# Side-chain swaps in a minibinder against Campylobacter beta-lactamase

The target is a beta-lactamase from Campylobacter.

Target sequence: MRKVILCLILVFNVGFSLDFDKTLDGCIVKSDEKACLKLSAYLEKECENANEAKCFLFADMLQRGLGVEKDVVRAFEIFNKGCENNVSESCYEASVHYLEGKGTSHSFEGSTVTLLKACDLGSKRACQILTYLPQE

Starting minibinder: SEAMKERAKRLIRKSKKNFEATDNVDVQEFLLRYMNFLAGQGGPEAEQMVVAIARDARDNNPDLAELAQEILEELGAS

Computed backbone of the complex, before any changes:
């Protein structure tokens, strides 16, 4: 009984021990729905623990509906918060949300402001886009 | 704020001077979505903004030049 319990604990702990690279590959490359469910649950927990990189990835899964119900409002809130915390990639994604009116009202001004912040934080693509946009 | 707008103008001028094209896929997609949304609003102001964006992309982005020229020809612009 004790050996069986220890085996179950070890198997269960291995099952909770996420192999991030394998699970990411299974979800993103192989489109394995079970891998996407594991990935989104892991990323949500890491985002609750203030891991900004994992928050960004979780918001990407929310906006795509990978392993979670698609939720562009929640995705925008996380990207916008990441932008407030000076995460350049989150500023860029927030700019796309403003442009398309996804999870927020459409706003050329909101899009431009977040795009400028992304550029200021080192996003080369944000800086390049800005060279083509109306400047007034 | 006015200070933010002035900083934005400086960053844009600096980017035009020193920026080289890197990954144009994301830039191309953003600009197409921007122009597409403007076109959906309609009217002469929105069309003028699309023409301005397309001319700048044609003249300053080699990877966008063909697409930008096609957009300009469709709008009857040069």
């Amino acid at each position: 009984m004790r050996k069986v319990i220890l085996c179950l604990i070890l198997v269960f702990n291995v099952g909770f021990s996420l192999d991030f690279d394998k699970t990411l590959d299974g979800c993103i490359v192989k489109s394995d729905e079970k891998a996407c469910l594991k990935l989104s649950a892991y990323l949500e927990k890491e985002c609750e623990n203030a891991n900004e990189a994992k928050c960004f990835l979780f918001a990407d899964m929310l906006q795509r509906g990978l392993g979670v119900e698609k939720d562009v409002v929640r995705a925008f809130e996380i990207f916008n918060k990441g932008c407030e915390n000076n995460v350049s990639e989150s500023c860029y994604e927030a700019s796309v949300h403003y442009l398309e009116g996804k999870g927020t009202s459409h706003s050329f001004e909101g899009s431009t402001v977040t795009l400028l912040k992304a550029c200021d934080l080192g996003s080369k693509r944000a800086c390049q886009i800005l060279t083509y946009l109306p400047q007034e | 704020s006015e200070a933010m707008k002035e900083r934005a103008k400086r960053l844009i001028r600096k980017s035009k001077k020193n920026f080289e094209a890197t990954d144009n896929v994301d830039v191309q997609e953003f600009l197409l979505r921007y122009m597409n949304f403007l076109a959906g609003q309609g009217g002469p102001e929105a069309e003028q903004m699309v023409v301005a964006i397309a001319r700048d992309a044609r003249d300053n982005n080699p990877d966008l030049a063909e697409l930008a020229q096609e957009i300009l020809e469709e709008l009857g612009a040069s």

All structures and changes in binding described here come from computation, and none has been checked by experiment.

## Helix 2 and its neighbors

The first variant carries F30D. The binder's Phe30, on helix 2, rests against Tyr92, Ser95, Val96, Leu99, Leu115 and Ile129 of the target. Predicted affinity decreases, and the binder has no reliable placement. Aspartate probably suits this largely hydrophobic patch poorly, replacing a broad ring with a charge that is costly to bury.

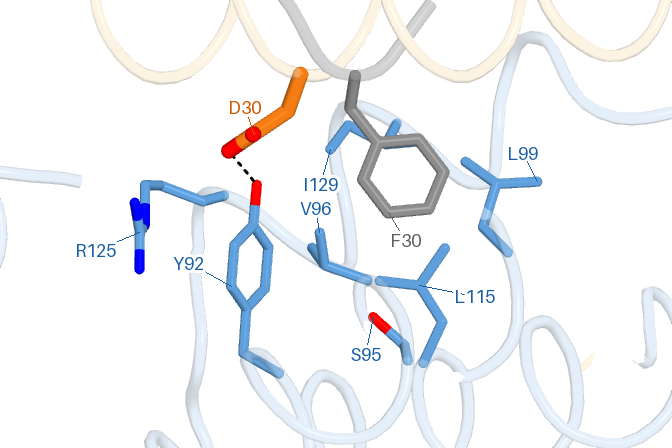
F30D beside the target's Tyr92, Val96, Leu99, Leu115 and Ile129, with the old side chain gray, the new one orange and target residues blue. Throughout, dashed lines are the polar contacts of just the one model drawn; the text goes by what most predictions agree on, which may be fewer bonds.

R33T and Y34H come together, further along helix 2. Arg33 forms a salt bridge with the target's Glu100, while Tyr34 lies against its Leu99, Phe108, Leu133 and Pro134. Computed binding goes down, with no dependable pose. Threonine lacks the charge and histidine offers a smaller, more polar ring, so either could be responsible.

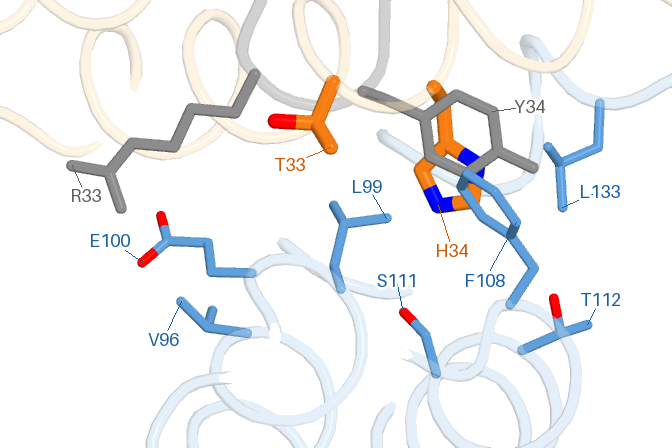
R33T and Y34H near the target's Leu99, Glu100, Phe108 and Leu133.

V27A shortens a helix 2 side chain that touches the target's Arg125, Gln128 and Ile129. The swap is predicted to be deleterious, and the pose becomes uncertain. A lone methyl group presumably leaves empty some of the space that valine fills.

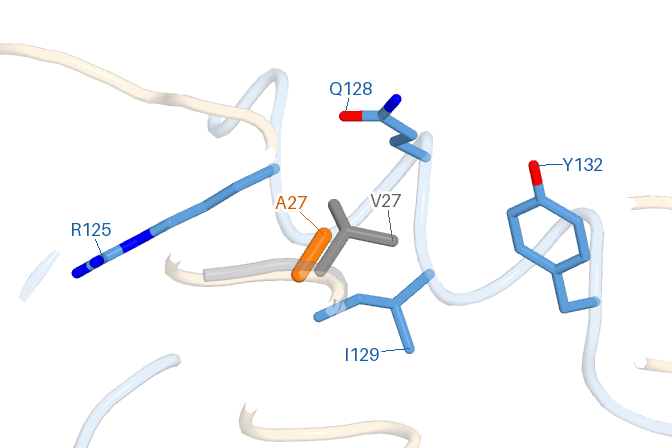
V27A with the target's Arg125, Gln128, Ile129 and Tyr132.

The next variant pairs V27A with F19Y, adding a hydroxyl to a helix 1 ring that contacts the target's Gln128. It scores below the starting design, again without a trustworthy pose. Tyrosine evidently does not rescue the alanine, though its own effect is unclear.

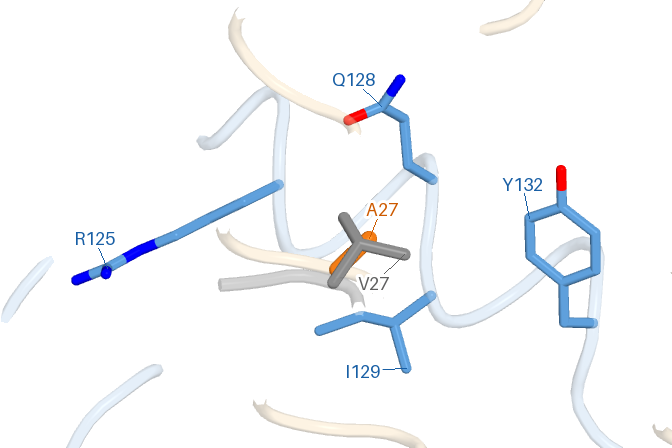
V27A of the paired variant, near the target's Arg125, Gln128 and Ile129.

L31F and N60F introduce aromatic rings near the target's Tyr132, which Leu31 of helix 2 packs against and Asn60 of helix 3 only grazes. Predicted affinity decreases and no clear pose emerges. Crowding is plausible, but cannot be assigned to either ring.

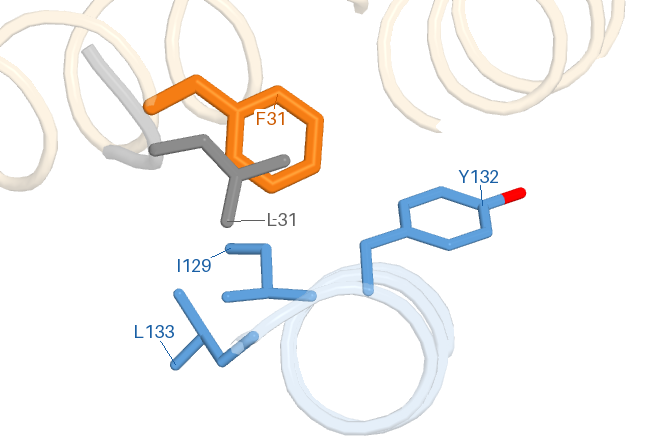
L31F beside the target's Ile129, Tyr132 and Leu133.

## The surface around Tyr132 and Pro134

S15I replaces a helix 1 serine that just brushes the target's Cys127. Computed binding goes up, and this variant becomes the current lead. The binder shifts, bringing Ile15 and Leu11 onto the target's Pro134, and Asn18 and Val27 onto its Tyr132. Meanwhile Phe30, Leu38 and Met49 lose the target's Ser95, Phe108 and Pro134, respectively. The gain may owe more to this repositioning than to isoleucine's own contact.

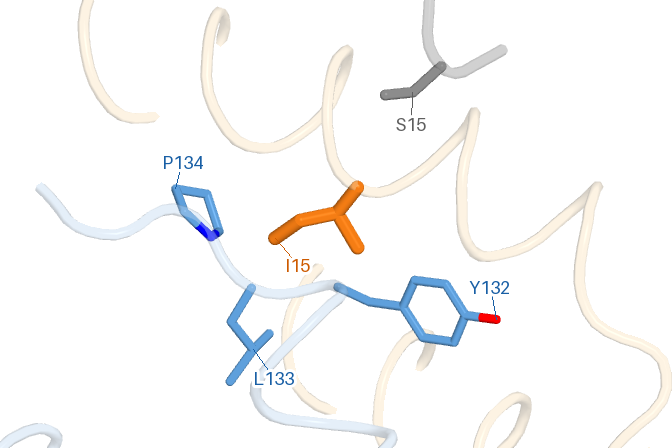
S15I near the target's Tyr132, Leu133 and Pro134, with the old binder laid onto the new pose.

F30I and L31E are made on this lead, where Phe30 still covers the hydrophobic patch and Leu31 meets the target's Tyr132. Predicted affinity decreases sharply, leaving no credible pose. Isoleucine may cover too little of the patch, and glutamate may bury a charge, but their effects cannot be separated.

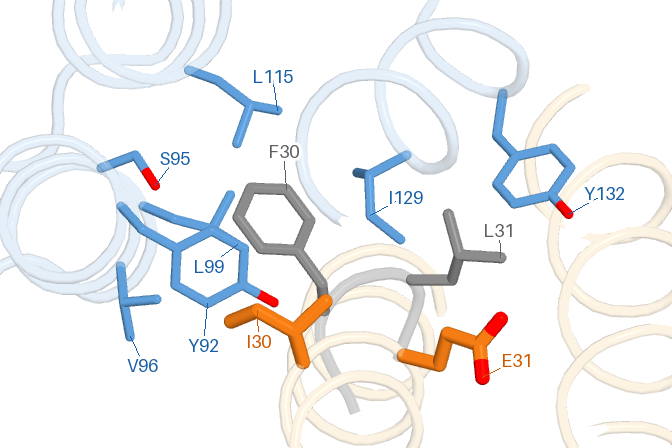
F30I and L31E with the target's Val96, Leu99, Leu115, Ile129 and Tyr132.

## Helix 1 and the target's terminal Glu136

R7L is combined with L67E. The binder's Arg7 hydrogen-bonds to the backbone of the target's Glu136, and Leu67, on helix 4, makes marginal contact with its Glu100. The variant scores below the current lead and cannot be placed reliably. Leucine's side chain cannot donate that hydrogen bond, and the new glutamate might be repelled by Glu100.

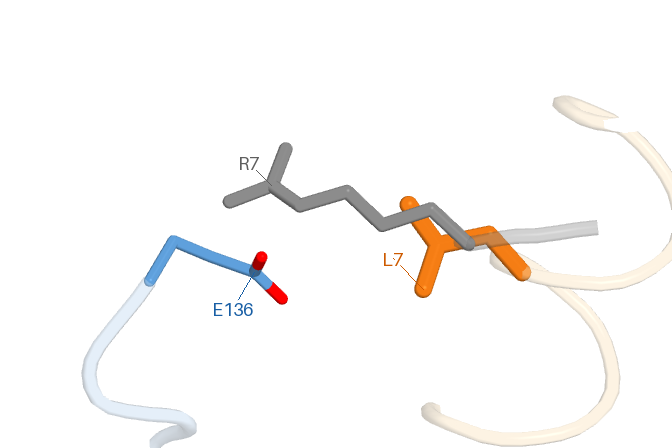
R7L next to the target's Glu136.

R7I and R10E alter both the backbone-bonding Arg7 and Arg10, which forms a salt bridge with the target's Glu136. Computed binding goes down. Neither replacement keeps a steady contact, suggesting that this acidic chain end favors positive partners.

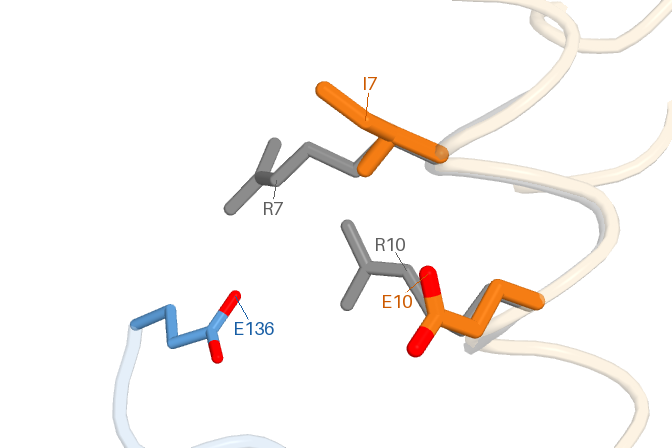
R7I and R10E near the target's Glu136.

K14L and L67A replace the binder's Lys14, also salt-bridged to the target's Glu136, and the peripheral Leu67 near its Glu100. The pair is predicted to be deleterious. Neither new residue holds a contact, while the binder's Arg33 leaves the target's Val96 and approaches the like-charged Lys102. The lost bridge and this repulsion could both contribute.

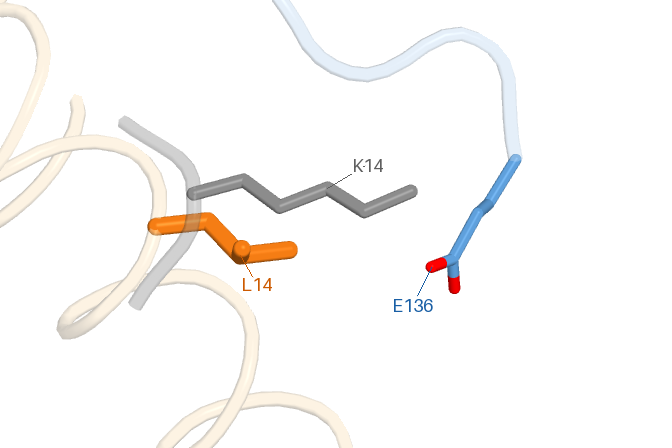
K14L beside the target's Glu136.

## The edges of helices 1 and 2

V25W enlarges a helix 2 residue with no persistent target contact. It is predicted to be neutral, and the current lead stands. Tryptophan finds no lasting partner either, so the added bulk apparently goes unused.

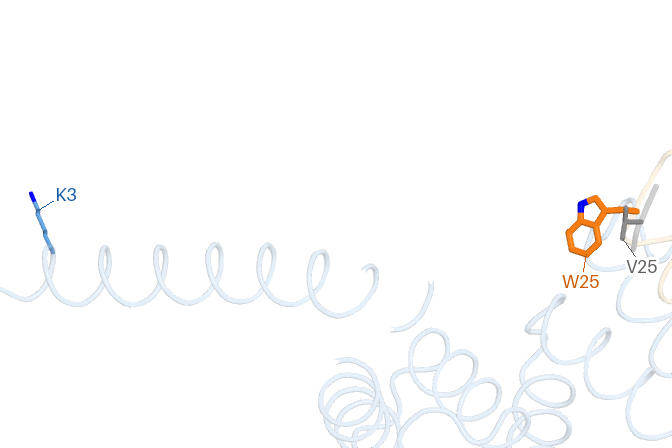
V25W with the target's Lys3.

N18Q lengthens the binder's Asn18, which packs against the target's Tyr132 and hydrogen-bonds to its backbone. Predicted affinity decreases. Glutamine retains the packing but loses the bond, probably because the extra methylene displaces its amide.

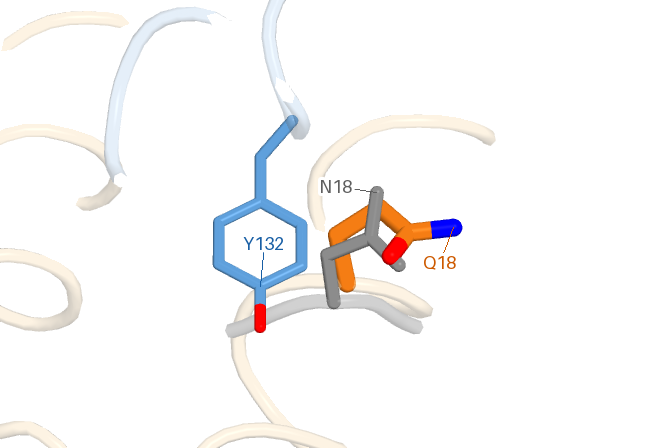
N18Q beside the target's Tyr132.

R7K and F19L change Arg7, bonded to the backbone of the target's Glu136, and Phe19, which has no steady contact in the shifted pose. This variant scores far above the current lead and replaces it. Lys7 packs against Glu136 without the hydrogen bond, Leu19 stays clear of the target, and the binder's Phe30 gains the target's Leu133. Unlike the earlier replacements at position 7, lysine preserves the positive charge, which may matter more than the bond. Neither swap can be credited alone, however.

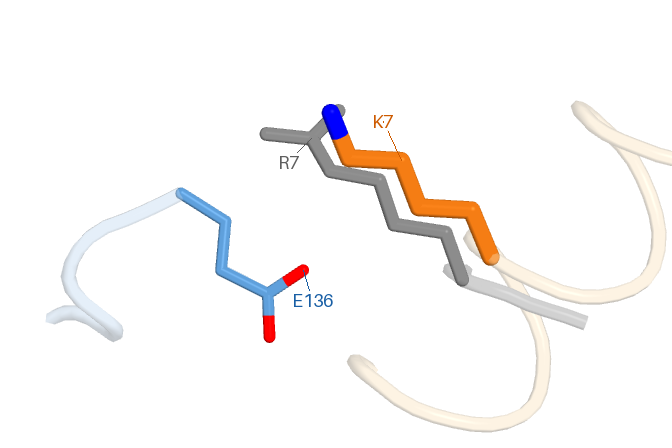
R7K next to the target's Glu136.

E29K reverses the charge of a helix 2 residue that has no regular contact with the target. Computed binding goes down steeply. Lys29 also lacks a partner, but the binder's Phe30 loses the target's Leu133, and Tyr34 loses its Pro134. The effect seems indirect, and the contacts do not reveal its cause.

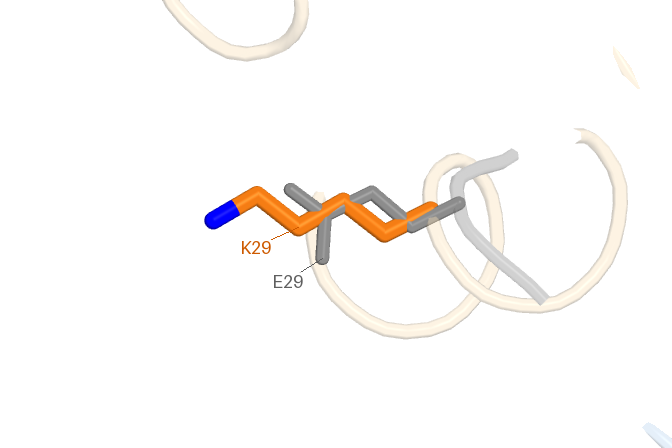
E29K, with no target residue close enough to be drawn.

I15W places a large ring where the binder's Ile15 meets the target's Pro134. The swap is predicted to be strongly deleterious, and no convincing pose remains. Tryptophan is probably too bulky for this space.

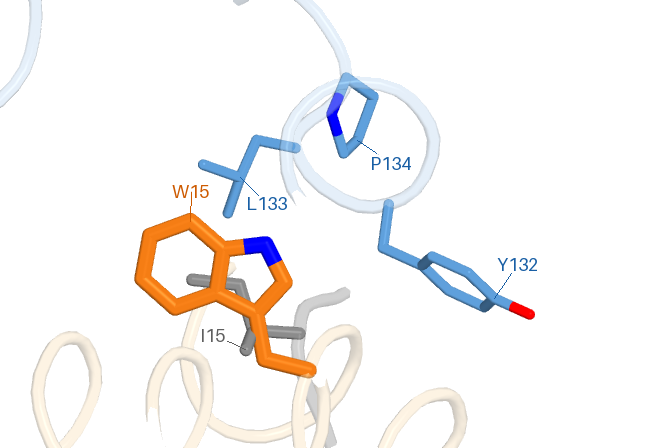
I15W with the target's Tyr132, Leu133 and Pro134.

I15S and E29K are then combined, returning the isoleucine on the target's Pro134 to serine and replacing the non-contacting Glu29. Predicted affinity increases greatly, making this variant the current lead. Ser15 only skims Pro134 and Lys29 makes no steady contact. The binder's Lys14 now packs on Pro134 and Leu31 on the target's Leu133, while Phe30 leaves its Tyr92.

Compared with E29K alone, serine makes a large predicted difference, perhaps by letting neighboring residues settle closer. Yet isoleucine scores above serine in the starting design, so the preference at position 15 appears to depend on the surrounding sequence. Whether Lys29 helps alongside serine is untested.

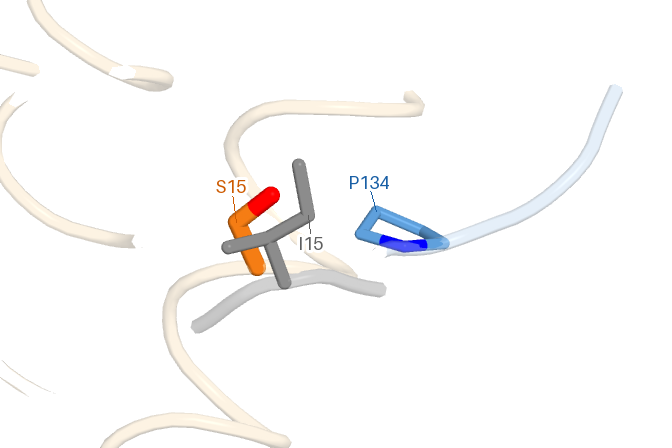
I15S beside the target's Pro134.

## The interface as a whole

This last variant is the best overall, scoring far above the starting design with a confidently predicted interface. It retains R7K, F19L and E29K, with position 15 back to serine.

Final minibinder: SEAMKEKAKRLIRKSKKNLEATDNVDVQKFLLRYMNFLAGQGGPEAEQMVVAIARDARDNNPDLAELAQEILEELGAS

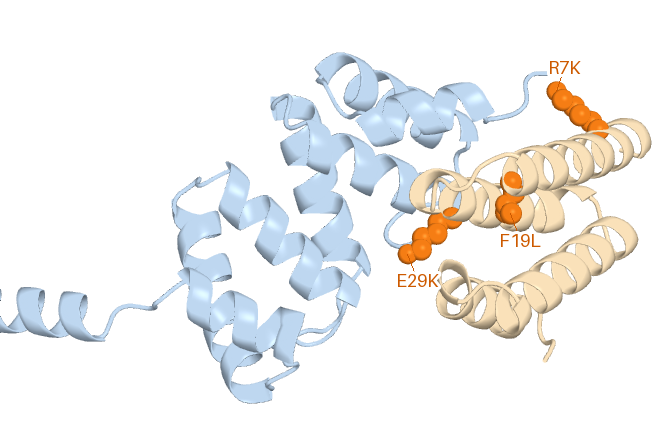
The final complex, with the target pale blue, the binder pale orange and side chains that differ from the start as orange spheres.

The predictions favor a hydrophobic center on binder helix 2. Phe30 covers the target's Val96, Leu99, Leu115, Ile129 and Leu133, flanked by aliphatic Val27 and Leu31, which both reach its Tyr132. The aromatic Tyr34 and Phe37 extend the packing to the target's Phe108, although position 37 is never varied.

Around this center, the modelled interface pairs complementary charges: the binder's Asp26, also unvaried, with the target's Arg125, Arg33 with its Glu100, and Lys7 and Arg10 with its Glu136. On helix 1, Leu11 and Lys14 rest on the target's Pro134, and Asn18 supplies an amide of suitable length for the Tyr132 backbone. Position 15 favors a small side chain in this final setting.

The predictions argue against an acid at binder position 30, alanine at 27, glutamine at 18 and tryptophan at 15. Less directly, since the evidence comes from paired swaps, they discourage changing Leu31, Arg33 or Tyr34, or removing the positive charges at 7, 10 and 14. Even a position without target contact, such as 29, is best judged together with the rest of the sequence.